Mutating a nanobody against a Spirochaetia TIGR03067 domain-containing protein

The starting design was a nanobody (VHH) modelled against the strands and neighbouring loops of a TIGR03067 domain-containing protein from Spirochaetia, touching them with both its CDR loops and its framework. Every structure and binding outcome here came from computation, not experiment.

Target sequence, possibly one domain of the protein: MGGGPQSDQETPLVPVPESLEERYLGHWSQGEDSECSISLIIERNDAGELTFRLSGARTAVSGHANATEQWIYLDEVASANFDASAGVLVFRNQGGPDNEPAISECDEKVIVLVPGKR

Starting nanobody: EVQLVESGGGVVQPGGSLRLSCAASGSTEDILVMAWYRQAPGKQRELVALINSKNKTYSADSVKGRFTISRVNAKDTVYLQMNSLRPEDTALYYCYMIALYPDDFYFYWGQGTLVTVSS

Backbone model:
């Protein structure tokens, strides 16, 4: 149950997994959409901890991230699921306890983020 | 259980057009995203186009202006209209779907439909 292919016997659709945190590093974006545009940057700070910067047209928030094999948690702001077979982050745009959107200018519950060149 | 069935692949000359379709069958779920990926021989699978539940779309730079993703009112079928096809568009094209069931994402792949663009 959950993301990804059913069986270990299938030919891998993506490379063999890297370290848990390495898969999340970099720039992730929804492409250029004037109504809803999201940029998520996952980096390490000087102490080696995962951090994030999440930006929309009117929203900017940063903080610490906590990664598992399948999920990255962006403080209490948001979470995203990593689908290794598709190479994307599936960003859950459901905010904190009141289900308020993490990026309020986007009304989608889920936003697919692809690796960005920038 | 949901199954994705692609169709519409075939052989076409450069400059031609094809329309791929993907139908989702099985249990009704909250379908959040449907997308097309492709994998050419010797290359990694890449996202081609995506459409979400609000009919917002994304297309990879390599296909912008040539490929259009759309879906019908039933929300269980997605199309990829491919125009001005080039030999580098030759690939196995996969349908991909993301569904949300209470607190978990479910990811589904089709088995693929082959598109060959050659003179």
């Amino acid at each position: 149950m959950g993301g990804g292919p059913q069986s270990d016997q299938e030919t891998p659709l993506v490379p063999v997994p890297e370290s848990l945190e390495e898969r999340y590093l970099g720039h992730w974006s929804q492409g250029e959409d004037s109504e809803c545009s999201i940029s998520l940057i996952i980096e390490r700070n000087d102490a080696g901890e995962l951090t994030f910067r999440l930006s929309g047209a009117r929203t900017a928030v940063s903080g610490h991230a906590n990664a598992t094999e399948q999920w990255i948690y962006l403080d209490e702001v948001a979470s995203a699921n990593f689908d290794a077979s598709a190479g994307v982050l599936v960003f859950r745009n459901q905010g904190g306890p009141d289900n308020e959107p993490a990026i309020s200018e986007c009304d989608e519950k889920v936003i697919v983020l692809v690796p960005g060149k920038r | 259980e949901v199954q994705l069935v692609e169709s519409g692949g075939g052989v076409v000359q450069p400059g031609g057009s094809l329309r791929l379709s993907c139908a989702a069958s099985g249990s009704t779920e909250d379908i959040l995203v449907m997308a097309w990926y492709r994998q050419a021989p010797g290359k990694q699978r890449e996202l081609v186009a995506l459409i979400n539940s609000k009919n917002k779309t994304y297309s990879a730079d390599s296909v912008k202006g040539r490929f259009t993703i759309s879906r019908v009112n039933a929300k269980d079928t997605v199309y990829l209209q491919m125009n001005s096809l080039r030999p580098e568009d030759t690939a196995l094209y996969y349908c991909y779907m993301i569904a949300l069931y209470p607190d978990d994402f479910y990811f589904y792949w089709g088995q693929g439909t082959l598109v060959t663009v050659s003179s």

Residues are numbered sequentially along each chain, without an antibody numbering scheme. The binder's Leu32, Val33, Leu50, Ile98, Phe105 and Phe107 covered a strand surface containing target Val90, Val110 and Val112. Binder Tyr37, Tyr96, Trp109 and the Asp103 backbone hydrogen-bonded to the target's Ala86 backbone, Asp83, Ser85 and Arg92, respectively. CDR2 lysines paired with acidic target loops, and binder Asp61 with target Lys117.

Step 1 made Tyr58Pro + Phe105Leu. Tyr58 in CDR2 had rested on target Gly31, and Phe105 in CDR3 on target Trp71, Asn81, Val90, Arg92 and Val110. Predicted affinity rose, and this became the running best. Pro58 lay against target Glu32, Leu105 kept target Val110, and binder Lys54 and Lys56 gained packing on target Glu108 and Asp33, respectively. CDR2 may have settled closer to the acidic loops, though neither mutation could be credited alone.

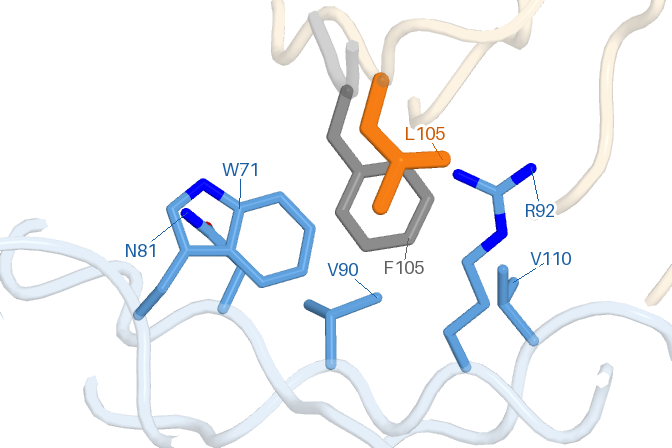
Phe105Leu, with the old side chain gray, the new one orange, and target Trp71, Asn81, Val90, Arg92 and Val110 blue. Here and below, any dashes link polar atoms that lie close in one sampled model; the text follows the consensus of the predictions, so the two can differ.

Step 2 tried Leu100Phe in CDR3, where the leucine had only grazed target Lys109. Predicted affinity fell, so leucine stayed. The phenylalanine merely brushed target Arg92, and binder Lys56 lost a salt bridge to target Asp33. The ring apparently added bulk without finding useful packing.

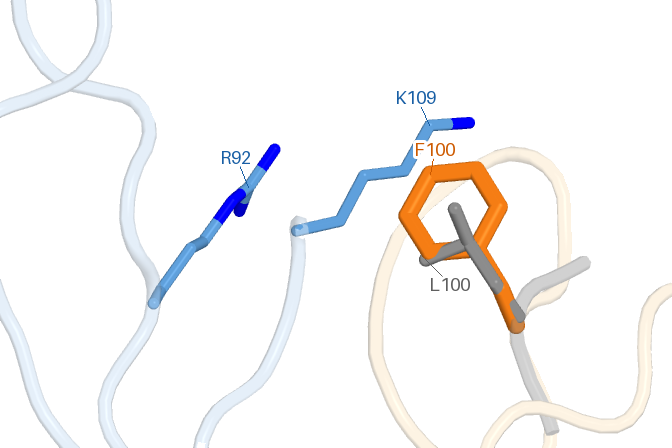
Leu100Phe beside target Arg92 and Lys109.

Step 3 introduced Ile98Arg at a CDR3 position that had packed against target Val90. Predicted affinity fell sharply, and the mutation was dropped. The nanobody could not be placed reliably, leaving no contacts to interpret. A long, charged side chain was probably a poor match for this valine-rich surface.

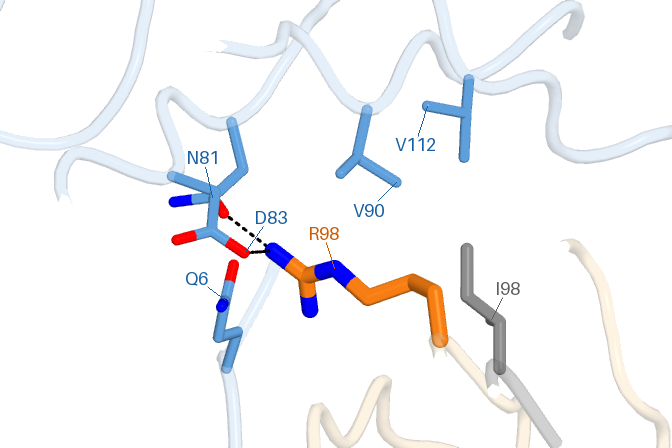
Ile98Arg with target Asn81, Asp83, Val90 and Val112.

Step 4 combined Tyr96Leu + Leu100Phe. Tyr96 in CDR3 had hydrogen-bonded to target Asp83 and packed against it and Ala86, while Leu100 had grazed target Lys109. The pair lowered predicted affinity and was discarded. In a shifted pose, Phe100 reached target Val110, but Leu96 hardly met target Ala86 and CDR2 lost contacts. Leucine cannot replace tyrosine's hydrogen bond, which may have added to the cost already seen with Phe100.

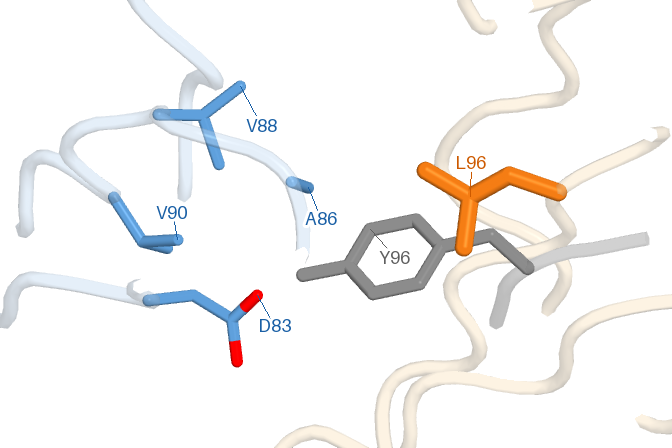
Tyr96Leu near target Asp83, Ala86, Val88 and Val90.

Step 5 made Pro58Val + Phe107Leu. Pro58 had touched target Glu32, and Phe107 in CDR3 had covered target Asn81, Asp83 and Val90. Predicted affinity fell, leaving the running best unchanged. The binder moved, with Val58 on target Val114 and Leu107 retaining only target Asp83. Either the lost ring coverage or the loss of proline's rigidity could have been responsible.

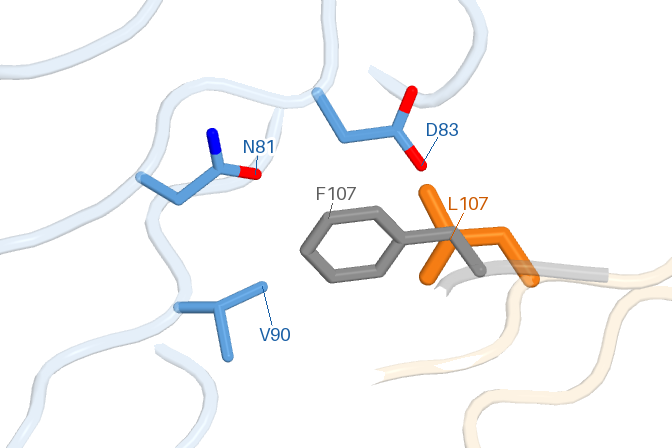
Phe107Leu with target Asn81, Asp83 and Val90.

In step 6, Ile98Met + Asp103Arg replaced the isoleucine lying on target Val90 and the CDR3 aspartate whose backbone bonded to target Arg92. A large fall in predicted affinity ruled the pair out. No dependable pose emerged. Arg103 might have been repelled by target Arg92, or flexible methionine might have fitted less well than isoleucine.

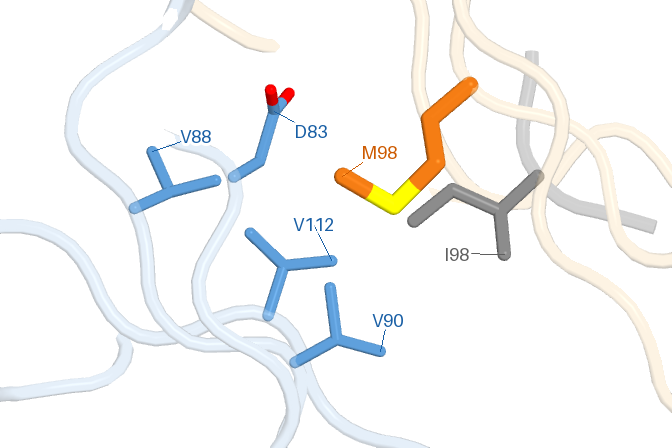
Ile98Met among target Asp83, Val88, Val90 and Val112.

Step 7 tested Asn52Ser + Ser53Asn in CDR2. Asn52 had hydrogen-bonded to target Glu108, whereas Ser53 had no persistent partner. Predicted affinity went down, and neither mutation was kept. Neither new residue held a steady contact, and packing by binder Lys54, Tyr96 and Ile98 diminished. Serine may have been too short to preserve the hydrogen bond.

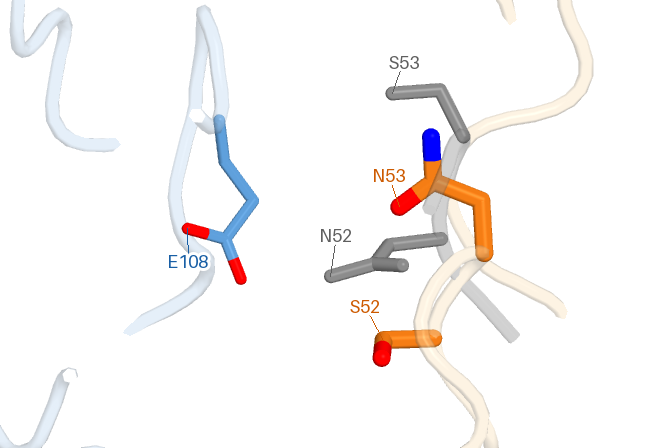
Asn52Ser + Ser53Asn beside target Glu108.

Step 8 introduced Lys54Arg in CDR2, where the lysine had lain against target Asp107 and Glu108. Predicted affinity rose, and Arg54 joined the running best. It formed salt bridges with target Asp33, Glu35 and Asp107 and still touched Glu108, although binder Lys56 lost its bridge to Asp33. Arginine's broad guanidinium group probably suited this cluster of carboxylates better than lysine's compact amine.

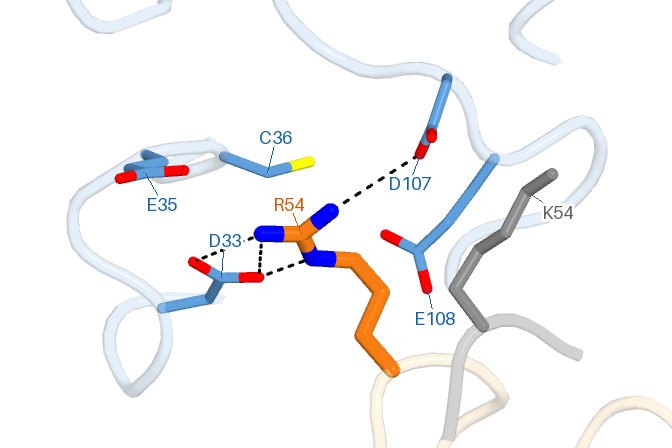
Lys54Arg with target Asp33, Glu35, Cys36, Asp107 and Glu108.

Step 9 paired Leu50Tyr + Leu100Trp. In the new running best, Leu50 in CDR2 sat on target Val112, and Leu100 on target Lys109 and Val110. Predicted affinity declined, so both leucines remained. Tyr50 still met target Val112, while Trp100 exchanged the leucine's partners for target Arg92. That exchange may have been unfavorable, but its effect could not be separated from the tyrosine's.

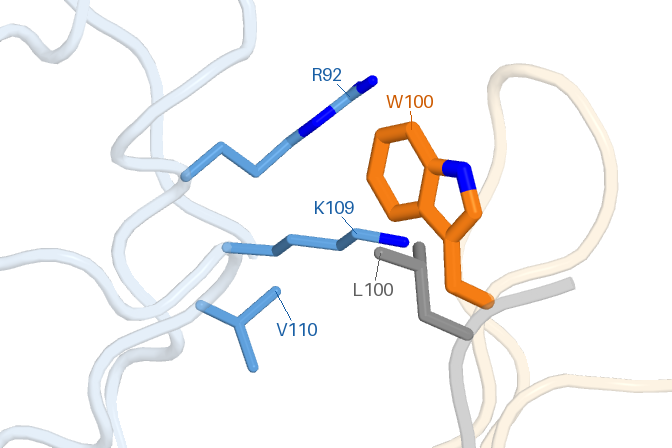
Leu100Trp near target Arg92, Lys109 and Val110.

Step 10 made Asn52Arg + Lys56Tyr in CDR2. Asn52 by then hydrogen-bonded to target Gln30, and Lys56 leaned on target Asp33. Predicted affinity fell steeply, and the pair was set aside. Arg52 kept the hydrogen bond and added a salt bridge to target Glu108, Tyr56 touched target Gln30, and binder Arg54 lost its bridge to target Glu35. Crowding around Arg54 was possible, but the contacts did not explain so large a fall.

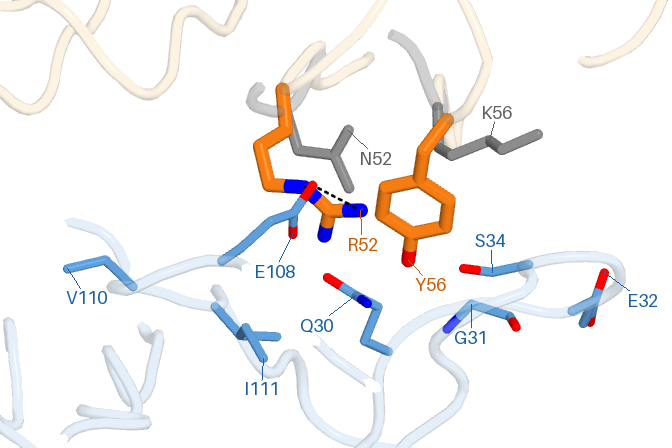
Asn52Arg + Lys56Tyr with target residues including Gln30, Glu32 and Glu108.

Step 11 tried Ser53Asn + Tyr96Phe. Ser53 now hydrogen-bonded to target Glu108, while Tyr96 bonded to target Asp83 and packed against it and Ala86. Predicted affinity dropped far below that of the running best, which stood. Asn53 scarcely reached target Glu108, and Phe96 kept only target Ala86. Each mutation removed a bonding hydroxyl, so both plausibly contributed.

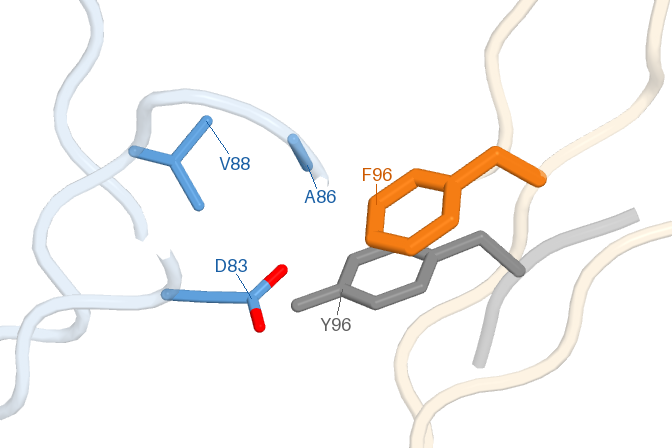
Tyr96Phe beside target Asp83, Ala86 and Val88.

Step 12 applied Leu100Phe with Arg54 now present, replacing a leucine that rested on target Lys109 and Val110. Predicted affinity fell, and leucine was retained. Phe100 held only target Val110, binder Leu50 and Phe107 lost packing, and Arg54 traded a bridge to target Asp107 for one to Glu108. As in step 2, the ring seemed to fit less well than leucine.

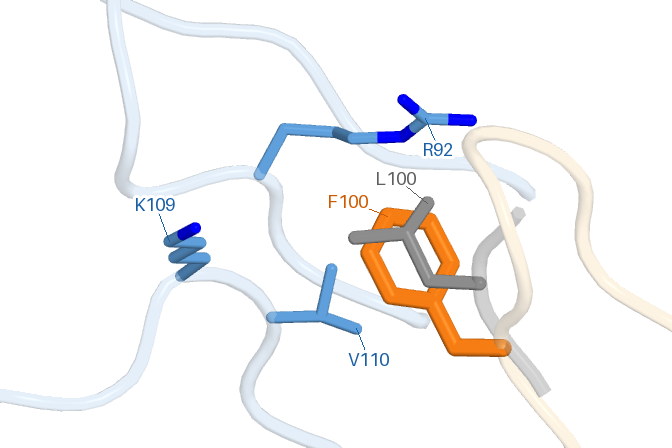
Leu100Phe with target Arg92, Lys109 and Val110.

Step 13 combined Tyr96Asn + Leu105Gln. Tyr96 had engaged target Asp83 and Ala86, and Leu105 by then spanned target Asn81, Val90, Arg92 and Val110. The fall in predicted affinity was large, and neither mutation went forward. Both amides lacked stable contacts, the pose shifted, and framework Tyr37 and Trp109 lost their hydrogen bonds to the target. The polar replacements probably removed packing that had held the nanobody in position.

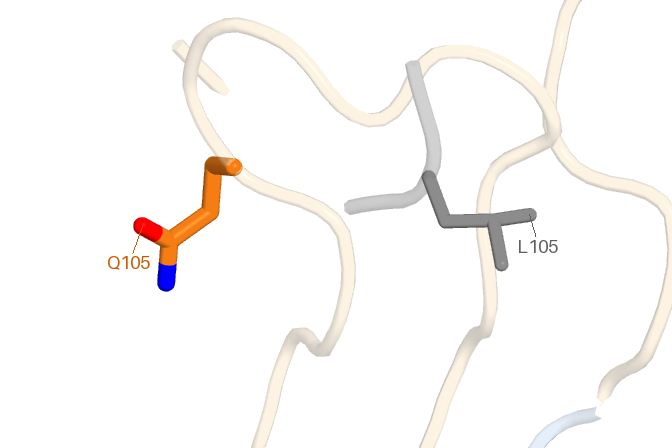
Leu105Gln, with the old binder laid onto the new pose and no target residue near enough to draw.

Step 14 tested Pro58Thr + Leu100Tyr. The proline had packed against target Glu32, and the leucine against target Lys109 and Val110. Predicted affinity decreased, so the running best stayed. Thr58 only skimmed target Gln30 and Gly31, and Tyr100 kept just target Val110. Thinner packing at either site may have outweighed a salt bridge gained between binder Asp61 and target Lys117.

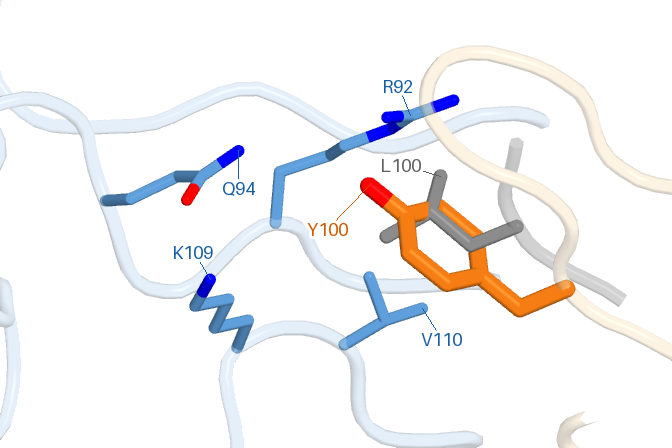
Leu100Tyr near target Arg92, Gln94, Lys109 and Val110.

Step 15 made Leu32Val + Val33Ala in CDR1, where the old residues had sat on target Val110 and Val112, respectively. Predicted affinity rose, and both mutations entered the running best. Val32 kept its partner, while Ala33 barely reached target Val112. Framework Leu47 gained target Val114, and Arg54 bridged to target Glu108 instead of Asp107, but binder Leu50 and Phe107 lost some packing. Smaller side chains may have eased the fit, although similar rearrangements accompanied the fall in step 12, so the contacts offered no clear explanation.

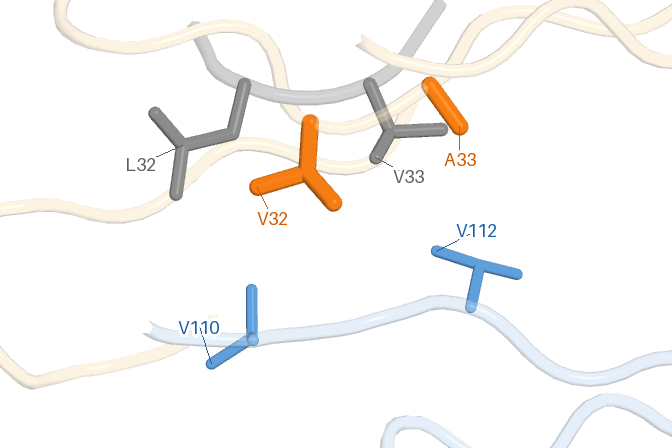
Leu32Val + Val33Ala with target Val110 and Val112.

Step 16 introduced Asn52Leu + Leu105Trp. Asn52 now only brushed target Gln30, and Leu105 lay on target Asn81, Val90 and Arg92. Predicted affinity fell heavily, and the pair was rejected. Leu52 packed against target Gln30 and Val112, while Trp105 added target Trp71, Val110 and a hydrogen bond to Asn81. However, binder Arg54 lost its bridges to target Asp33 and Glu35, which may have mattered more than the extra packing.

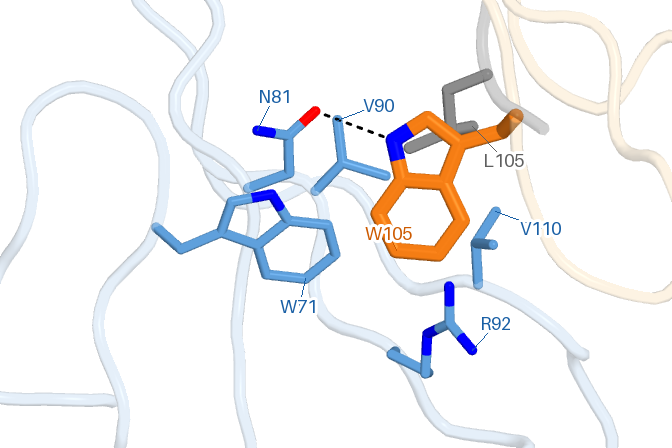
Leu105Trp among target Trp71, Asn81, Val90, Arg92 and Val110.

Step 17 tried Tyr96Val alone. The tyrosine had hydrogen-bonded to target Asp83 and rested on target Ala86 and Val88. Predicted affinity dropped sharply, so tyrosine stayed. Val96 made no lasting contact, binder Trp109 lost its bond to target Ser85, and binder Phe107 left target Val90. Valine presumably lacked both the reach and the hydroxyl needed to anchor this region.

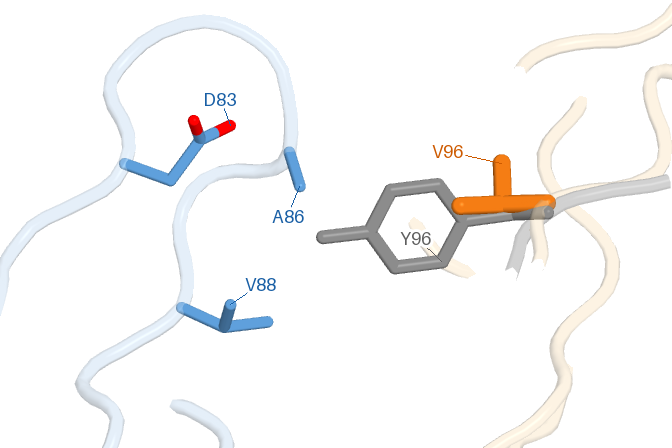
Tyr96Val with target Asp83, Ala86 and Val88.

The overall best was the design from step 15, carrying Leu32Val + Val33Ala + Lys54Arg + Tyr58Pro + Phe105Leu. Its predicted affinity was far above the starting design's, and its interface was modelled with confidence.

Final nanobody: EVQLVESGGGVVQPGGSLRLSCAASGSTEDIVAMAWYRQAPGKQRELVALINSRNKTPSADSVKGRFTISRVNAKDTVYLQMNSLRPEDTALYYCYMIALYPDDLYFYWGQGTLVTVSS

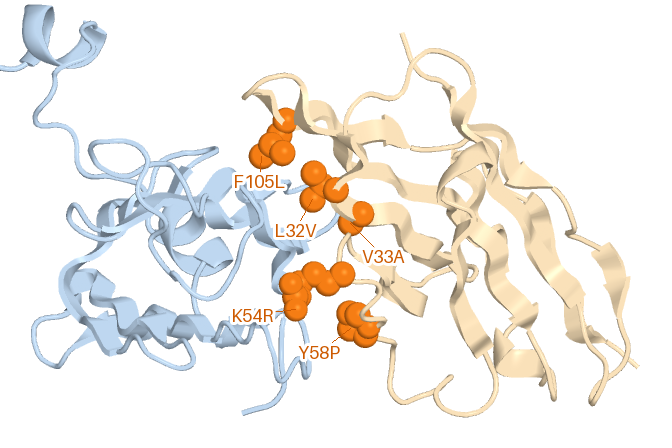
The final complex, with the target pale blue, the binder pale orange and side chains that differ from the start as orange spheres.

Against the target's strands, the predictions favored hydrophobic packing edged with hydrogen bonds. Binder Tyr96 supplied a ring for target Ala86 and Val88 and a hydroxyl for Asp83, and every design replacing it lost predicted affinity. Binder Ile98 ended on target Val112, Leu100 on target Lys109 and Val110, and Leu105 and Phe107 around target Val90. Framework Tyr37 and Trp109 bonded to the target's Ser85–Ala86 loop, though neither was varied.

At the target's acidic loops, the predictions favored arginine at binder position 54, reaching target Asp33, Glu35 and Glu108. Binder Asp61 and Asp103 complemented target Lys117 and Lys109. The smaller Val32 and Ala33 were favored as a pair, as were Pro58 and Leu105. The predictions disfavored arginine at binder position 98, aromatic rings at 100 and, on the evidence of paired mutations only, replacing Asn52 or Phe107 or putting glutamine or tryptophan at 105. Added bulk was also disfavored where Arg54 lost salt bridges to the acidic loops, even when it brought new contacts.